# Nanobody design against a DUF2344 domain-containing protein

The target, a DUF2344 domain-containing protein from unclassified Candidatus Omnitrophota: MKLEVVFCKKGRLRYISHLDIVRLFQRAVRRSGVNVTLSQGFTPHYKIGFSNALKLGVESEGENSIFSIDGWIGQEEFKKRINEKLPEGVKIISCKKRF

The starting nanobody (VHH): QVQLQESGGGLVQAGGSLRLSCAASGSSISNYEMGWYRQAPGKQRELVAHSKSADNTKYADSVKGRFTISRDNAKNTVYLQMNSLKPEDTAVYYCNAEPKEYRPIWFFYWGQGTQVTVSS

The site centres on a target strand running from Ile48 to Ser51, flanked by loop residues His45, Lys47 and Asn52. Helical His18, Val22 and Gln26 lie nearby, and neighbouring strands and loops add Lys2, Glu4, Asn64, Ile66, Arg98 and Phe99. The binder's CDR3 lies along the central strand, while its framework and CDR2 face the target's Arg98 and Phe99.

Numbering is sequential along each chain rather than by an antibody scheme. All structures and binding effects here are computational estimates that experiments would have to confirm. Each trial modifies the parent sequence, meaning the best design so far, and is compared with it.

## CDR2 and the CDR3 strand

The first trial is His50Ala in the binder's CDR2, where the histidine only grazes target Arg98 and Phe99. The variant is a far poorer predicted binder and is dropped. Alanine keeps no steady contact, and packing is lost elsewhere, including binder Tyr37 against target Glu4. The histidine may support its neighbours, since its own contacts hardly explain so large an effect.

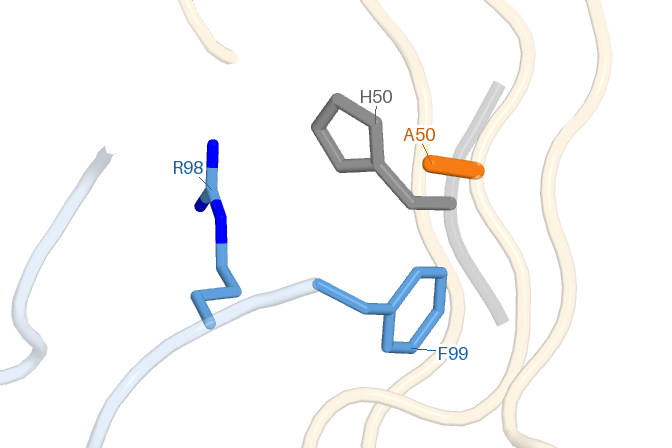
His50Ala near target Arg98 and Phe99, with the old side chain gray, the new one orange and target residues blue. Throughout, dashed lines are the polar contacts of just the one model drawn; the text goes by what most predictions agree on, which may be fewer bonds.

Lys58Glu/Tyr102Pro/Trp106Tyr changes CDR2 and CDR3 together. Binder Lys58 rests on target Phe99, and Tyr102 on target Ser39, His45 and Lys47. Trp106 lies against target Lys47 and Gly49 and makes a backbone hydrogen bond with Phe50. The combination is predicted to be neutral, so the parent sequence stays. Glu58 still meets Phe99, Pro102 loses steady contact, and Tyr106 pairs its backbone with both Ile48 and Phe50. Gains and losses may cancel, but the replacements cannot be judged separately.

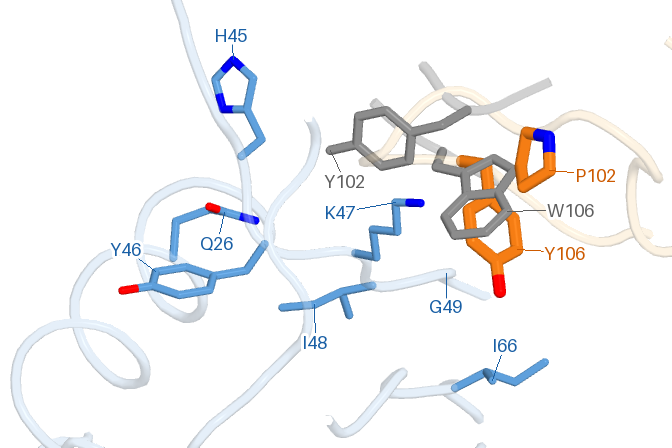
Trp106Tyr and Tyr102Pro, with the target's His45 to Gly49 stretch, Gln26 and Ile66.

Phe108Val alters a binder residue that covers target Gly49 and Ile66 and forms backbone hydrogen bonds with Phe50 and Asn52. It underperforms in silico and is not kept. Valine retains those contacts, but neighbours suffer: binder Trp110, for example, loses its hydrogen bond to target Ser51. Glycine leaves room above a strand, which a phenyl ring probably fills better than valine.

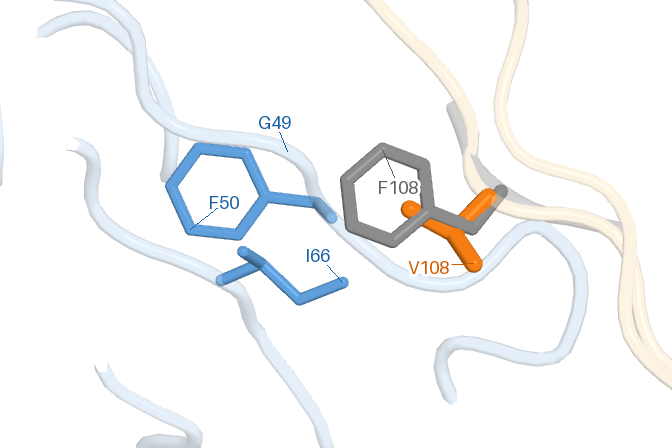
Phe108Val beside target Gly49, Phe50 and Ile66.

Tyr102Glu puts an acid in place of the binder ring lying on target Ser39, His45 and Lys47. Predicted binding is about the same, and the parent sequence stands. The glutamate forms a salt bridge with Lys47 but gives up the other partners, apparently an even trade in this setting.

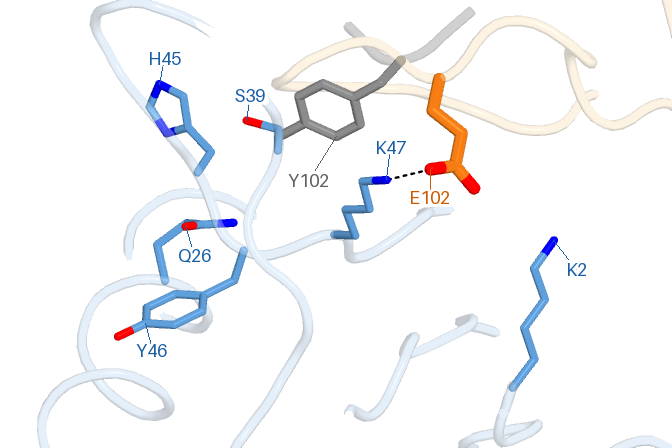
Tyr102Glu among target residues including Ser39, His45 and Lys47.

In CDR2, Tyr59Asn replaces a binder residue that just brushes target Phe99. The model finds it about as likely to bind, and it is not adopted. Asparagine is equally peripheral, suggesting that the ring contributes little.

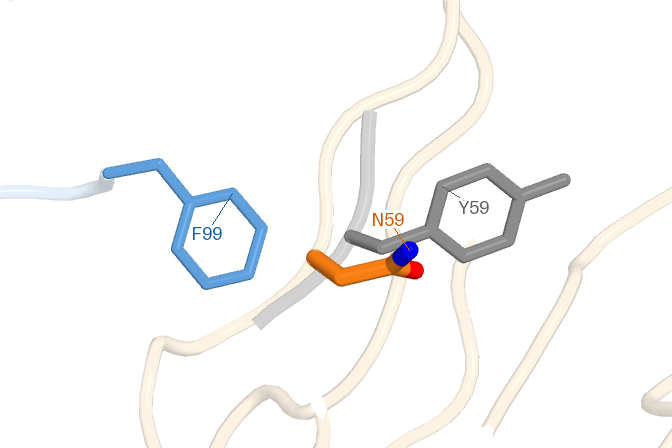
Tyr59Asn near target Phe99.

## CDR3 and its base

Tyr109Asp changes a binder residue that leans on target Asn52. It is predicted to be beneficial and becomes the parent sequence. Aspartate keeps the contact and adds a hydrogen bond, plausibly because a short carboxylate suits an asparagine amide better than a bulky ring does. The surroundings also shift: binder Tyr102 leaves target Ser39 and Lys47, and binder Glu98 settles against target Ile66, close to the like-charged Glu4.

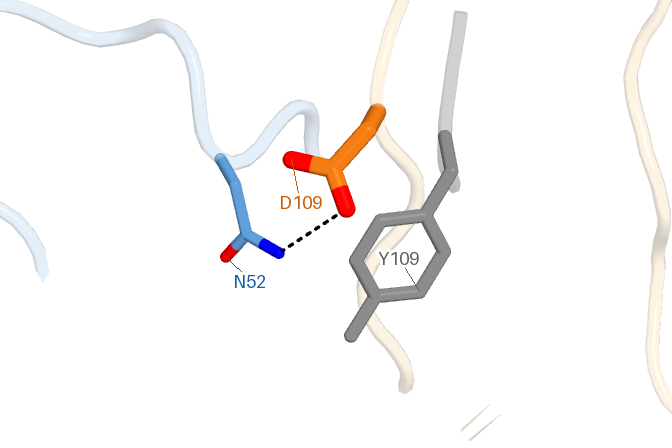
Tyr109Asp beside target Asn52.

Next comes Pro99Leu/Phe107Tyr/Phe108Tyr. Binder Pro99 makes a backbone hydrogen bond to target Lys47, and Phe107 nestles among target His18, Val22, Phe50 and Asn52. Phe108 now covers the target's Gly49 to Ser51 stretch and Asn64. The variant is far less likely to bind, by the model, and is discarded. No reliable binding arrangement emerges. Losing proline's rigidity or accommodating an added hydroxyl could be responsible, but this trial cannot say which.

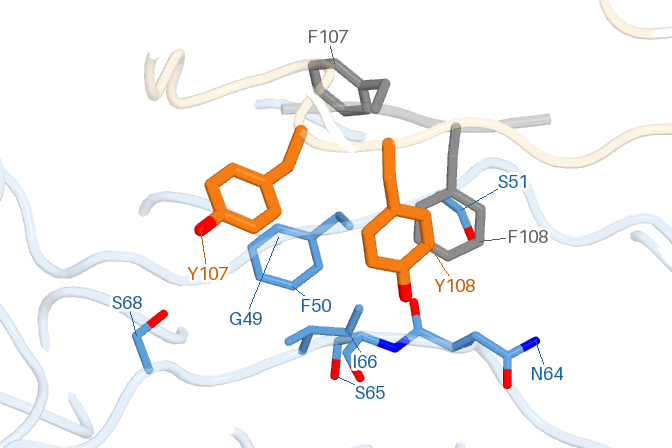
Phe108Tyr and Phe107Tyr, with target residues including Gly49, Phe50, Ser51 and Asn64.

Glu98Arg reverses the charge of a binder residue that forms salt bridges with target Lys2 and Arg98, touches Ile66 and sits near Glu4. It is predicted to be strongly deleterious and is rejected. The model cannot place this variant with confidence. Repulsion from the target's lysine and arginine probably outweighs any attraction to its Glu4.

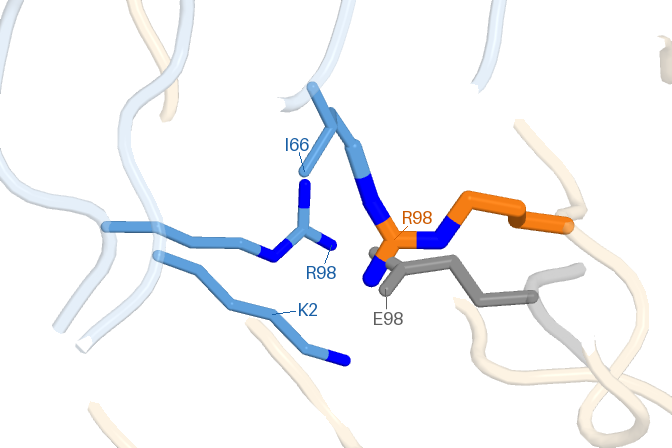
Glu98Arg with target Lys2, Ile66 and Arg98.

## CDR3 against the helix, and the CDR2 rim

Phe107Gln puts a polar side chain where the binder's ring meets target His18, Val22, Phe50 and Asn52. The result is a poorer predicted binder, so phenylalanine stays. Glutamine touches and hydrogen-bonds to His18 but loses the rest. The new bond seems insufficient to repay the lost packing between helix and strand.

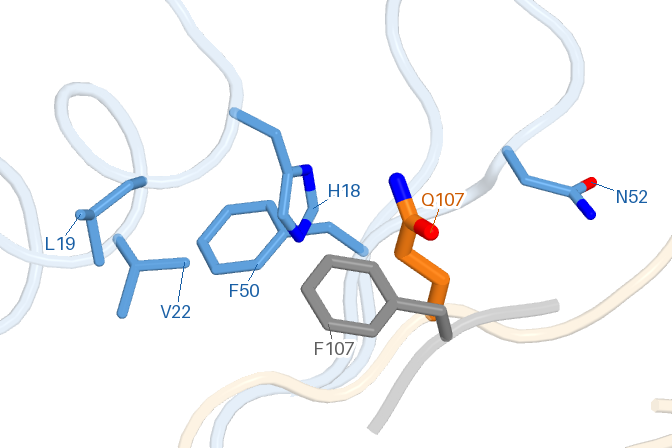
Phe107Gln with target His18, Leu19, Val22, Phe50 and Asn52.

Phe107Val swaps the same ring, with the same partners, for a small hydrophobic group. It underperforms the parent sequence in silico and is set aside. Valine reaches only target Asn52, so hydrophobicity apparently needs enough size to span this pocket.

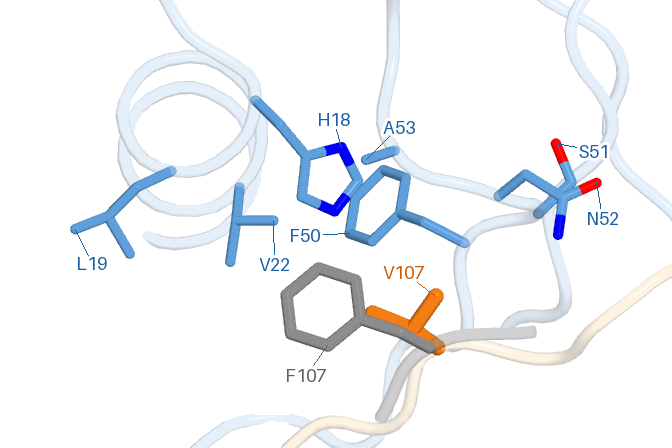
Phe107Val with target residues including His18, Val22, Phe50 and Asn52.

Tyr59Leu returns to the binder tyrosine at the edge of target Phe99. The replacement is predicted to be neutral and is not carried forward. Leucine barely reaches Phe99 either, which probably explains the indifference.

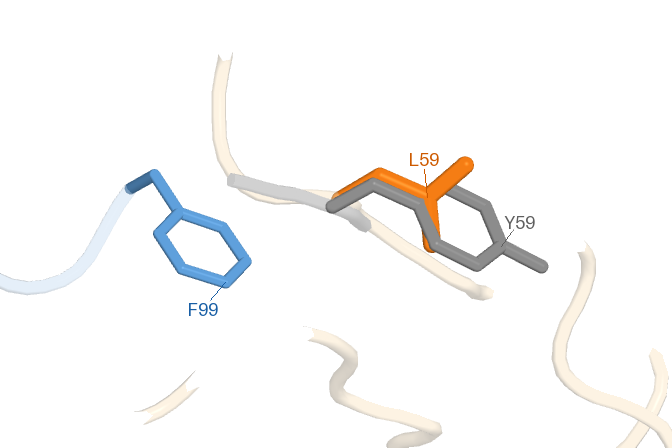
Tyr59Leu near target Phe99.

Ile105Ala trims a binder side chain wedged against target Val22, Gln26, Ile48 and Phe50. By the model, this variant is less likely to bind, and isoleucine is retained. Alanine only skims target Leu19 and Val22, and the backbone hydrogen bond between binder Pro104 and target Ile48 disappears. Isoleucine likely both fills a hydrophobic patch and holds the loop against the strand.

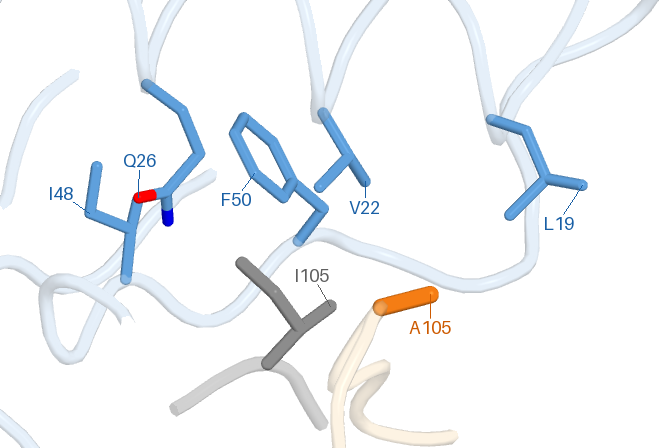
Ile105Ala with target Leu19, Val22, Gln26, Ile48 and Phe50.

Tyr59Ile tries a beta-branched residue where the binder's tyrosine lightly touches target Phe99. Predicted binding is essentially unchanged, as is the parent sequence. The contact stays marginal. With asparagine, leucine and isoleucine all tolerated, this position seems to have little say in recognition.

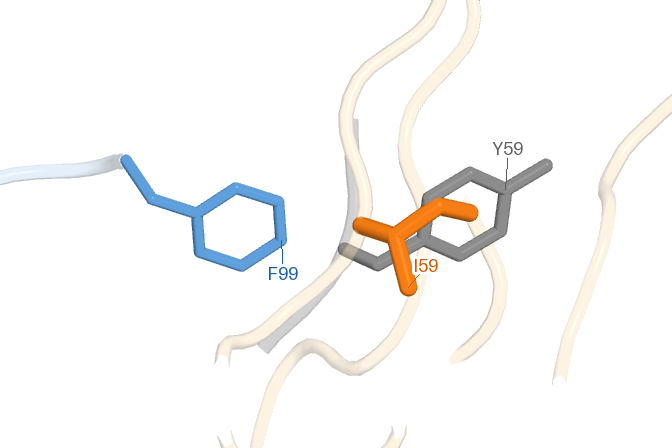
Tyr59Ile near target Phe99.

## Along the CDR3 contact surface

Phe108Leu replaces the binder ring over target Gly49, Phe50, Ser51 and Asn64, where the backbone pairs with Phe50 and Asn52. It underperforms by a wide margin in silico and is dropped. Leucine touches Gly49, Phe50 and Ile66 but loses Ser51, Asn64 and the backbone bond to Asn52. Together with the valine result, this suggests that a flat ring seats the strand better than a branched aliphatic group.

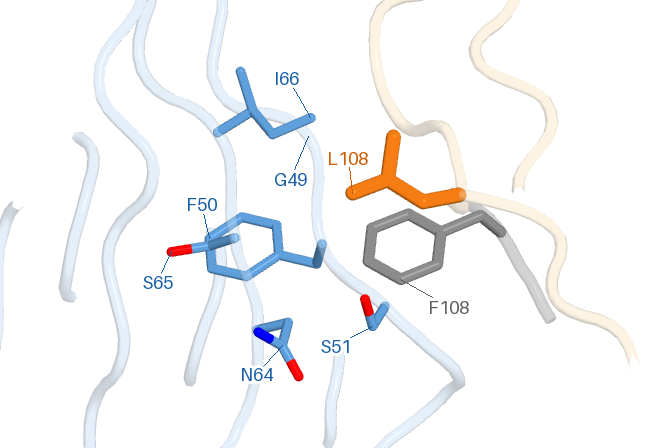
Phe108Leu with the target's Gly49 to Ser51 and Asn64 to Ile66 stretches.

Tyr102Phe/Arg103Tyr/Phe107Met changes three CDR3 residues. Binder Tyr102 currently touches target His45 and hydrogen-bonds to the Tyr46 backbone, Arg103 grazes target Lys47, and Phe107 fills the pocket by target His18. The set is predicted to be deleterious and is not kept. Phe102, lacking the hydroxyl, rests on Lys47, while Tyr103 finds no steady partner. Met107 keeps target His18 and Phe50 but loses Val22 and Asn52. That fits a preference for a ring at 107, although any of the replacements could contribute.

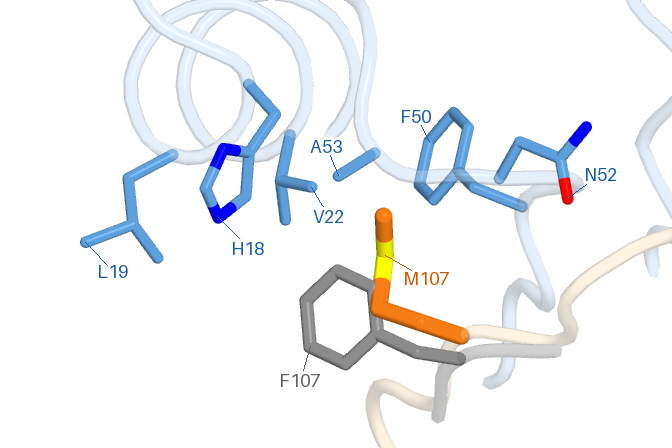
Phe107Met with target residues including His18, Val22, Phe50 and Asn52.

Asn96Glu lengthens and charges a residue at the base of the binder's CDR3 that scarcely contacts target Ile66. The variant is a much poorer predicted binder and is rejected. It yields no trustworthy docked structure, which such a faint contact does not explain. One possibility is that a charge is costly so near a hydrophobic surface.

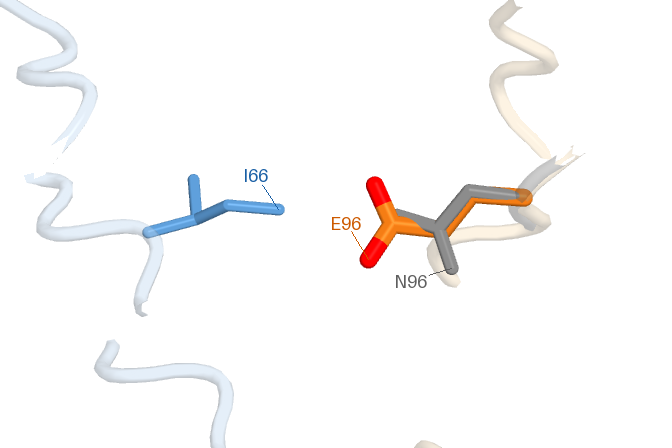
Asn96Glu near target Ile66, with the variant laid onto the earlier design's pose.

In Lys58Asn/Pro104Gly/Phe107Tyr, binder Lys58 starts on target Phe99, Pro104 pairs its backbone with target Ile48, and Phe107 contacts target His18, Val22, Phe50 and Asn52. The combination outperforms in silico and becomes the parent sequence. Each new residue preserves those contacts. Elsewhere, binder His50 packs against target Arg98 and binder Tyr102 returns to target Lys47, while binder Glu33 loses its salt bridge with target Lys2. Glycine may let the loop settle, but no single replacement can take the credit. Tyr107 is evidently acceptable here, which shifts suspicion in the earlier triple toward Pro99Leu or Phe108Tyr.

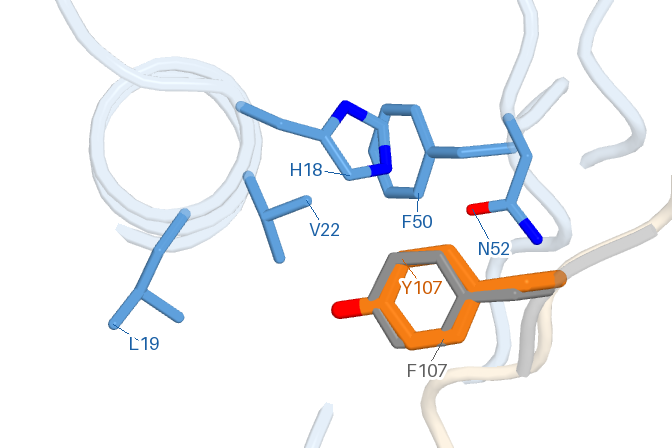
Phe107Tyr with target His18, Leu19, Val22, Phe50 and Asn52.

Tyr102Glu is now tested on this parent sequence, where the binder's tyrosine packs only against target Lys47. The variant is more likely to bind, by the model, and is kept. Glutamate forms a salt bridge with Lys47, and binder Tyr37 regains a hydrogen bond to target Arg98, although binder Glu98 loses its bridge to target Lys2. The same replacement was neutral earlier. A likely difference is that the tyrosine no longer has Ser39 and His45 contacts to surrender.

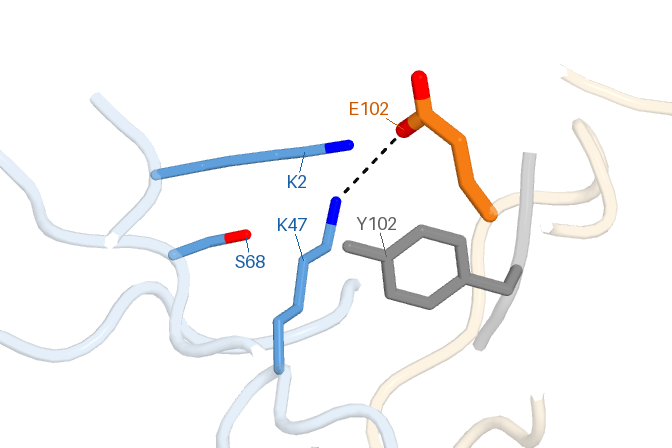
Tyr102Glu with target Lys2, Lys47 and Ser68.

## The whole interface

The best design carries Lys58Asn/Tyr102Glu/Pro104Gly/Phe107Tyr/Tyr109Asp. It is a far better predicted binder than the starting nanobody, with a confidently modelled interface.

Its sequence: QVQLQESGGGLVQAGGSLRLSCAASGSSISNYEMGWYRQAPGKQRELVAHSKSADNTNYADSVKGRFTISRDNAKNTVYLQMNSLKPEDTAVYYCNAEPKEERGIWYFDWGQGTQVTVSS

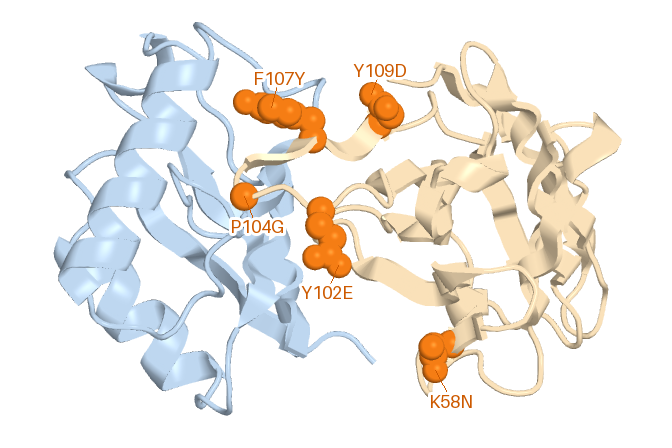
The final complex, with the target pale blue, the binder pale orange and side chains that differ from the start as orange spheres.

The predictions favor a CDR3 that pairs its backbone with target Ile48, Phe50 and Asn52 through binder positions 104, 106 and 108. Side chains flank that pairing. Position 105 favors a substantial hydrophobe such as isoleucine toward target Val22, position 107 an aromatic ring between target His18 and Phe50, and position 108 phenylalanine over target Gly49.

Around this core, the model favors acids with specific partners: binder Glu98 with target Arg98, Asp109 with target Asn52 and, depending on the surrounding loop, Glu102 with target Lys47. The binder's framework completes the modelled interface, with Tyr37 and Leu47 against target Glu4 and Arg98, and Trp110 bonded to target Ser51.

The predictions argue against shrinking binder position 105, removing the rings at 107 or 108, or placing arginine at 98. They also disfavor alanine at binder position 50 and glutamate at 96, even though the original residues make little direct contact. Binder position 59 accepts every replacement tried, with no predicted gain.